Designing a minibinder against a stress-response A/B barrel protein

The target is a stress-response A/B barrel domain-containing protein from Bacteroidota, possibly just one domain of it. The site spans a helical patch and neighbouring strands.

Target sequence: MKKVIIGFIKLKKDVNREQFEAFENRVSQYNVTLSSHERFKVLRTLEVMGNDHEAPLYDYIEIIDIHSLQAMYHHINHDDNLKQFIQEFTAFVEYSQFLTTESIVDVQEQVPISY

Starting binder, 92 residues: SEEMMELLRGAFGGDEEKLRELVEEIAEAEGYEATEEELERLVAAVKDLIEEFKEENEDSEESLEELLEELLEMLQGYIFFYVAVYGAQRRR

Predicted starting complex, target first:
Amino acid sequence: MKKVIIGFIKLKKDVNREQFEAFENRVSQYNVTLSSHERFKVLRTLEVMGNDHEAPLYDYIEIIDIHSLQAMYHHINHDDNLKQFIQEFTAFVEYSQFLTTESIVDVQEQVPISY
Amino acid sequence: SEEMMELLRGAFGGDEEKLRELVEEIAEAEGYEATEEELERLVAAVKDLIEEFKEENEDSEESLEELLEELLEMLQGYIFFYVAVYGAQRRR
Repeated sequence: MKKVIIGFIKLKKDVNREQFEAFENRVSQYNVTLSSHERFKVLRTLEVMGNDHEAPLYDYIEIIDIHSLQAMYHHINHDDNLKQFIQEFTAFVEYSQFLTTESIVDVQEQVPISY
Repeated sequence: SEEMMELLRGAFGGDEEKLRELVEEIAEAEGYEATEEELERLVAAVKDLIEEFKEENEDSEESLEELLEELLEMLQGYIFFYVAVYGAQRRR
């Protein structure tokens, strides 16, 4: 069934953010060519809402819409490019956590009727 | 391998000891040097993944052997991801 993977990412202190963002762009473009992936979005955290004295816990958030977790893990097992991307990812990242989630509410505004 | 498939059959049928041995074998192949606590967390995660696989495939017309081969490939991919990401974050 359709799942959403949410990754919380803290970069290592000495890594270049532009290089990480370029890496994420390359990885996301590759991943959306796979049948397991629908969408790959990478968000940069800006601030803690309502509290500019507190630093965000993470530097980036990945939101990955997955058609099938089974297919995704199968691709990882068989695709050396995916394995290499995962290993390159760990070179940028001090720590991360990836959650598998499912949508329980998904409300979208109505599209106006046009003529 | 035949030994891996026998462990997988046991794990699929609910054998906790074979589940642990299966996870240890795959994780060791990926170079994971886990503490006992880390391994227990991975075993629990793999157990949950197997149960989800069973639910998603309960209407499948595939033979048990075909399902086990698909499950093995999925577990190998999952454990690779887990070891690469979690192993890099280890603390001593």

Binder helix 3 meets target K3, Q70 and Y73. Helix 4 runs along the target's helical patch, from Q70 to Q87, and reaches strand residues Y95, S96 and F98. All structures and binding effects here are model predictions, so experiments could show something different. Each mutant is made from the parent, meaning the best design so far, and compared with it.

1. For Q76F+G77I+Y78W, predicted affinity declines sharply. In the parent, Q76 hydrogen-bonds to target N77, Y78 rests on target Y73, and G77 just grazes target Y73, I76 and N77. The mutant has no reliable bound arrangement. Isoleucine may not fit where glycine sat, though the other two mutations could also contribute.

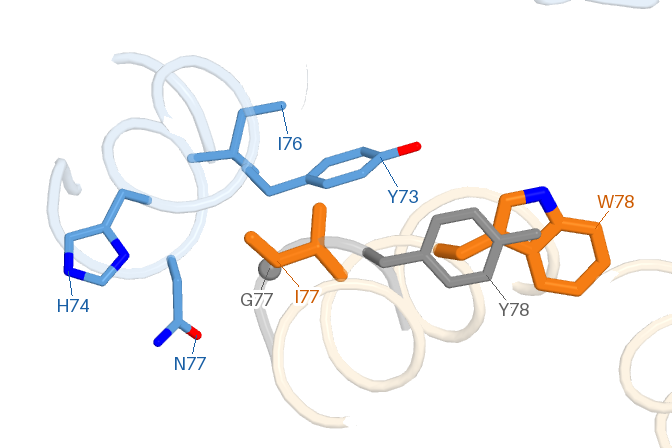
G77I and Y78W near target Y73, H74, I76 and N77, with old side chains gray, new ones orange and target residues blue. Throughout, dashed lines are the polar contacts of just the one model drawn; only those that persist from model to model count as bonds in the text.

2. The binder bearing M74H+G77H is predicted to underperform the parent by a wide margin. Binder M74 normally lies against target Q70 and Y73, about a helical turn from G77. With both histidines present, the binder cannot be placed with confidence. Rigid, polar rings plausibly make poor substitutes for a flexible, greasy chain and a residue with no side chain.

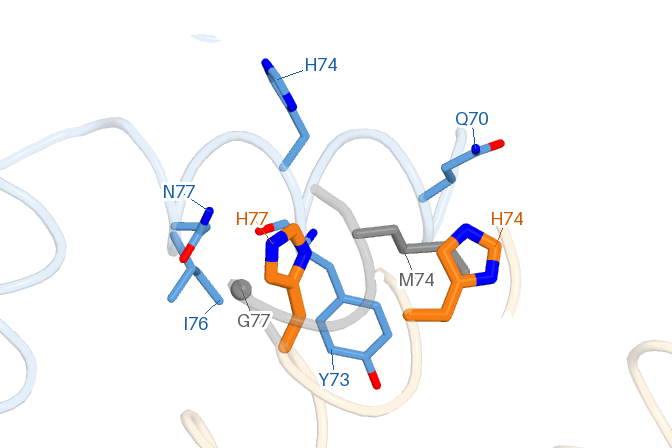
M74H and G77H beside target Q70, Y73, H74, I76 and N77.

3. Once R41K+N57F+F80W is introduced, the binder is expected to bind more tightly, and this becomes the parent. Binder position 41 has no steady target contact either way. F57 trades a hydrogen bond to target Q70 for packing against it. W80 keeps the old contacts with target K83, I86 and Q87 and adds I76. Binder M74 also picks up target L69, and F81 picks up target I76. The larger rings probably bury more surface, but their contributions cannot be separated.

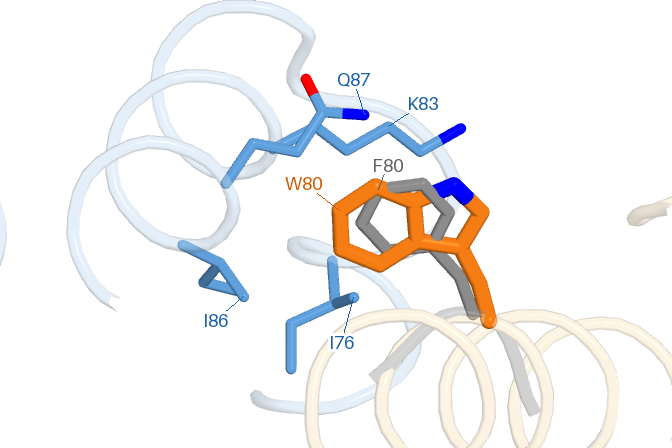
F80W among target I76, K83, I86 and Q87.

4. Let's talk about G77E+F81L+A84G. It badly hurts predicted binding. Parent F81 contacts target I76, I86 and F98, while A84 brushes target I86 and T90. The mutant's placement is uncertain, and there are several suspects: a charge in a tight spot, a smaller hydrophobic side chain, and a glycine that may loosen helix 4.

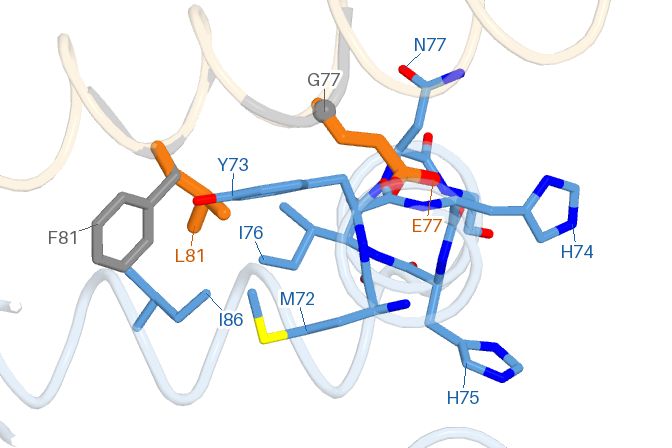
G77E and F81L laid onto the parent's pose, near target residues including Y73, I76, N77 and I86.

5. With M74D+W80A applied, modelled binding is greatly reduced. Parent M74 covers target L69, Q70 and Y73, and W80 covers target I76, K83, I86 and Q87. No convincing complex emerges for the mutant. Aspartate is costly to bury and alanine cannot fill a tryptophan's space, so both patches probably suffer.

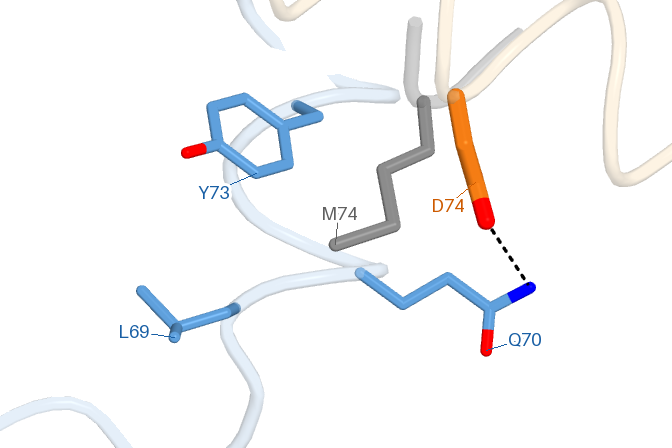
M74D facing target L69, Q70 and Y73.

6. For I26L+Y78F, computed affinity improves, and both mutations carry forward. Binder position 26, in helix 2, makes no lasting target contact. F78 sits against target Y73 just as the tyrosine did. Elsewhere, binder E56 gains a hydrogen bond to target S68, and R92 leans on target E94 and hydrogen-bonds to its backbone. Losing the hydroxyl may make the ring easier to bury, or L26 may adjust the binder's fold.

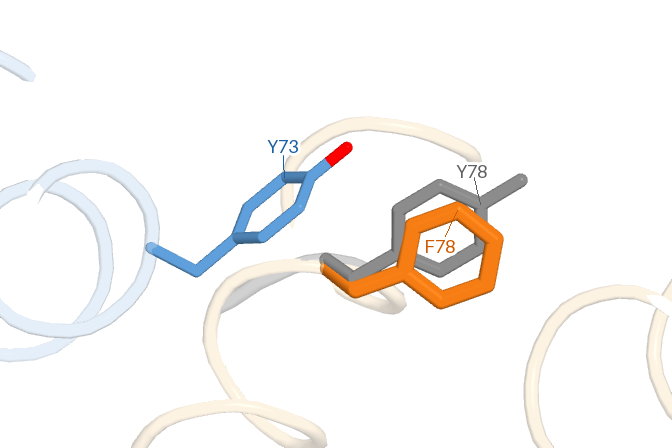
Y78F next to target Y73.

7. The binder bearing E73Q+R92K performs like the parent in the predictions, so the parent stays. Binder Q73 keeps the packing and hydrogen bond with target H78 but swaps H74 for N77 as a hydrogen-bond partner. K92 loses the arginine's hold on target E94. Unless the effects cancel, neither the charge at 73 nor that arginine contact seems essential.

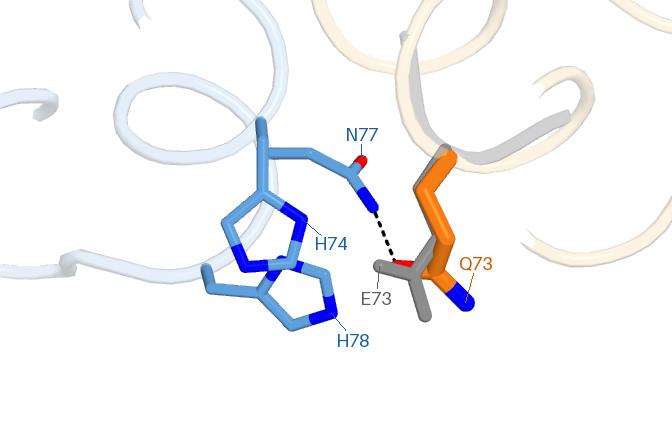
E73Q with target H74, N77 and H78.

8. Once F53I+F57W is in place, the binder is predicted to bind far more loosely. Both parent phenylalanines press on target Q70. I53 still does, but W57 has no steady contact, and the hydrogen bond from binder E56 to target S68 disappears. Shape seems to matter here, since both replacements are still hydrophobic.

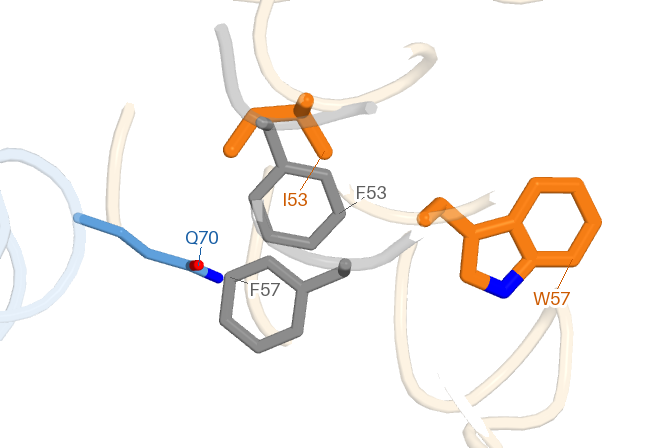
F53I and F57W around target Q70.

9. Consider M74F+G77S+W80F. It severely weakens predicted binding. The mutations alter the binder's packing against target L69, Q70 and Y73, add a side chain at closely set position 77, and shrink the ring beside target I76. No dependable binding mode results. Since F80 was compatible with a bound pose in the starting design, suspicion falls more on the other two.

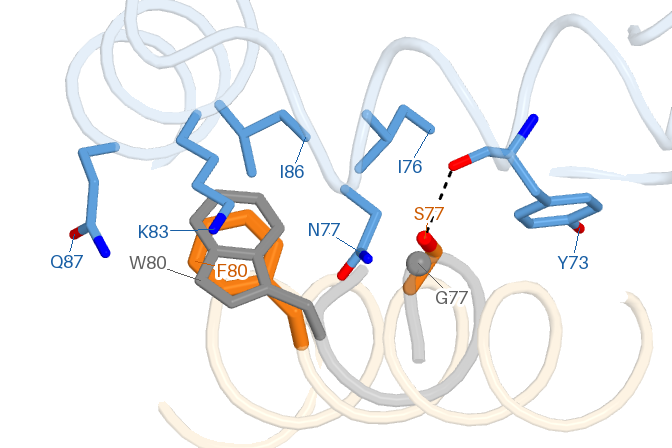
G77S and W80F near target Y73, I76, N77, K83, I86 and Q87.

10. With E73D+W80A applied, binding is expected to be reduced. Binder D73 retains the contacts with target H74 and H78 and adds a hydrogen bond to N77, while A80 no longer holds any steady contact. Lost tryptophan packing is the likelier cause, and the extra hydrogen bond apparently does not make up for it.

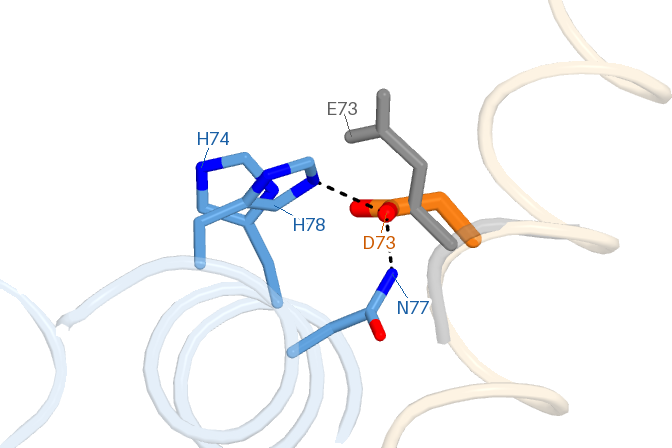
E73D alongside target H74, N77 and H78.

11. For F57Q+M74F+W80A, predicted affinity declines steeply. Binder Q57 only skims target Q70, and A80 hardly reaches target I76. F74 keeps methionine's partners, but the surroundings shift: target Y73 loses binder L49 and gains F81, and binder E56 leaves target S68 to rest against M1. Removing the rings at 57 and 80 probably accounts for much of the loss.

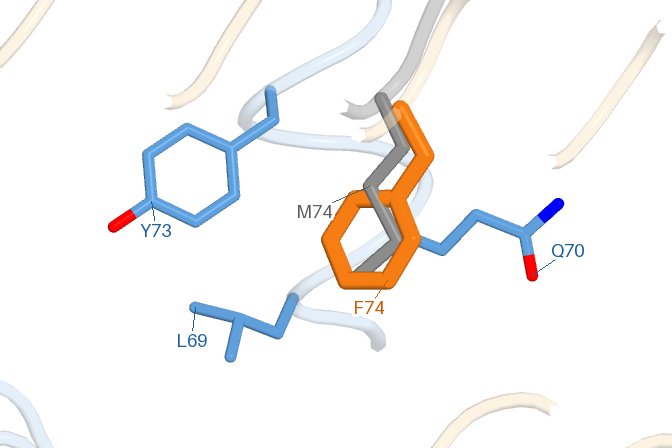
M74F against target L69, Q70 and Y73.

12. The binder bearing E52M+G77I+R92K falls far short of the parent in modelled binding. Parent E52 forms a salt bridge with target K3 and touches L69, and methionine cannot supply that charge pairing. The mutant has no trustworthy pose. R92K was tolerated in mutant 7, which points toward the missing charge, crowding at 77, or both.

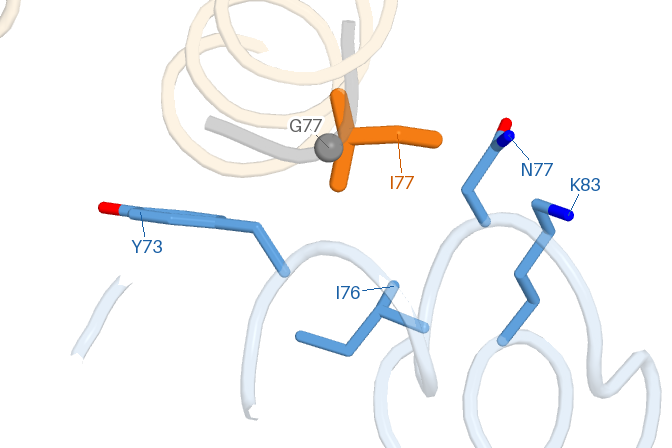
G77I near target Y73, I76, N77 and K83.

13. Once M74F+Q76N is introduced, the binder is predicted to bind more loosely. The shorter N76 gives up the hydrogen bond to target N77 and scarcely reaches it. F74 still meets target L69, Q70 and Y73, but Y73 again loses binder L49 and gains F81. Seeing the same shift as in mutant 11 suggests that the ring at 74 causes it, though its cost is not isolated.

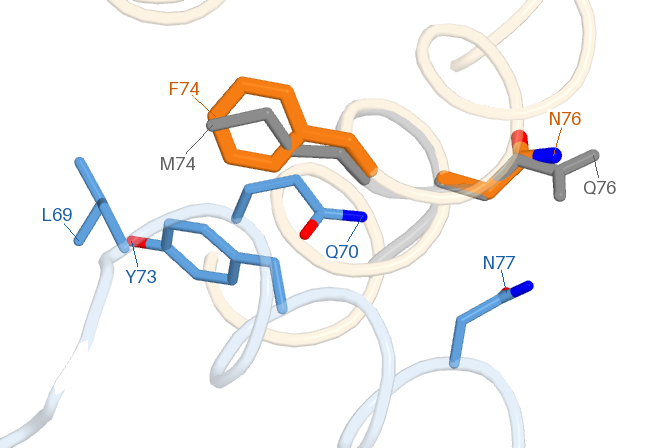
M74F and Q76N with target L69, Q70, Y73 and N77.

14. Let's talk about G77S+W80A. It hurts computed binding heavily and leaves the bound position unresolved. W80A removes the ring that spans target I76, K83, I86 and Q87, yet mutants 10 and 11 still dock without it. That suggests even serine is a poor fit at binder position 77, opposite target Y73, I76 and N77.

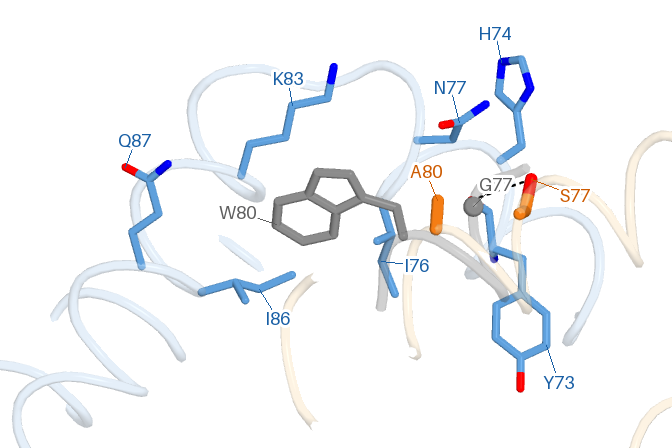
G77S and W80A facing target Y73, H74, I76, N77, K83, I86 and Q87.

15. With F81L+A84W+R92K applied, predicted binding is much reduced. Binder L81 keeps target I76 but exchanges F98 for I86, W84 reaches target Q87, and K92 lets go of target E94. Binder V85 also loses target F98, and M74 loses target L69. The smaller residue at 81 and the bulkier one at 84 may together tip helix 4 away from the strand.

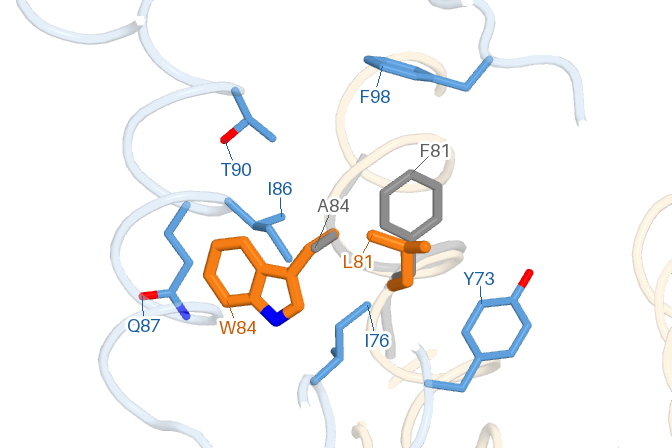
F81L and A84W among target Y73, I76, I86, Q87, T90 and F98.

16. For D48F+E56D, predicted affinity improves, making this the new parent. Binder D48 had no steady contact, whereas F48 settles against target L69, as does neighbouring L49. D56 hydrogen-bonds to the backbone of target M1, replacing the glutamate's bond to S68. Better cover for hydrophobic L69 is a reasonable explanation, although the new hydrogen bond could contribute too.

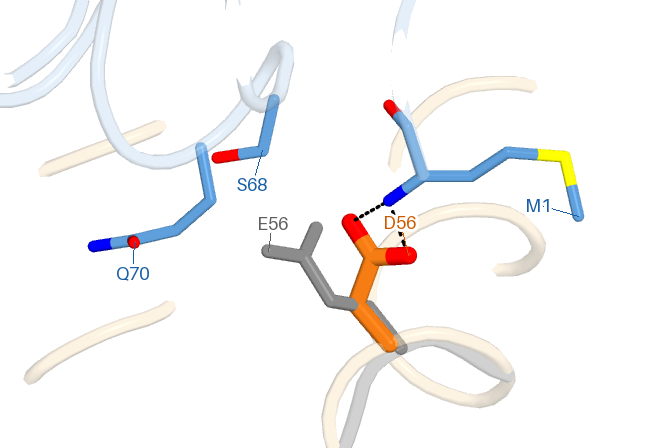
E56D near target M1, S68 and Q70.

17. The binder bearing F12Y+L64F is predicted to perform like the parent, which is kept. Neither binder position, 12 in helix 1 or 64 in helix 4, makes steady contact with the target before or after, consistent with the lack of effect.

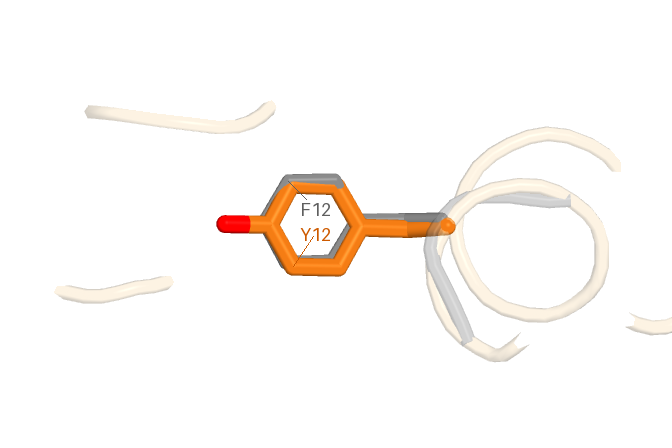
F12Y, with no target residue close enough to be drawn.

The best design overall is mutant 16, which carries I26L+R41K+D48F+E56D+N57F+Y78F+F80W. It is predicted to bind far better than the start, and its interface is modelled with confidence.

Final sequence: SEEMMELLRGAFGGDEEKLRELVEELAEAEGYEATEEELEKLVAAVKFLIEEFKEDFEDSEESLEELLEELLEMLQGFIWFYVAVYGAQRRR

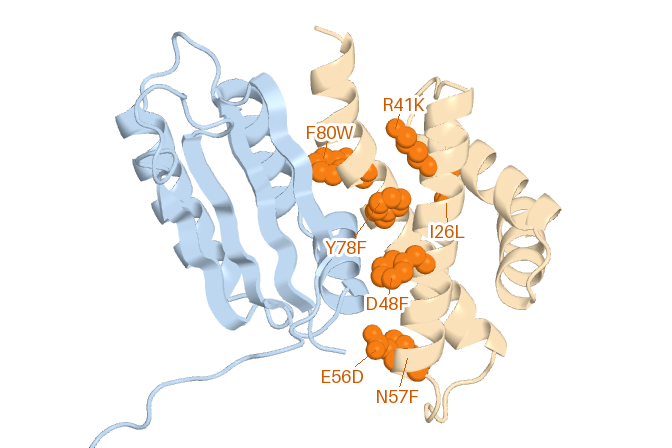
The final complex, with the target pale blue, the binder pale orange and side chains that differ from the start as orange spheres.

So what does this target want? The predictions favor broad hydrophobic cover of its helical patch. On binder helix 3, that means F48 and L49 over target L69, with F53 and F57 against target Q70. On helix 4, it means flexible M74 across target L69, Q70 and Y73, F78 on target Y73, and a large W80 across target I76, K83, I86 and Q87. Binder F81 and V85 extend the packing to target F98.

Around that core, the favored design uses polar side chains with suitable reach. Binder E52 pairs with target K3, D56 with the target M1 backbone, E73 with target H78, and Q76 with target N77. Binder Y86 and Q89 hydrogen-bond to the target strand at F98 and S96. Glutamine at 73 and lysine at 92 appear tolerable together.

Above all, the predictions favor keeping glycine at binder position 77. Every replacement tried comes with the loss of a reliable pose, though always alongside other mutations. With the same caveat, they argue against replacing E52, F53, F57 or M74, shrinking Q76, W80 or F81, or swapping A84 for glycine or tryptophan.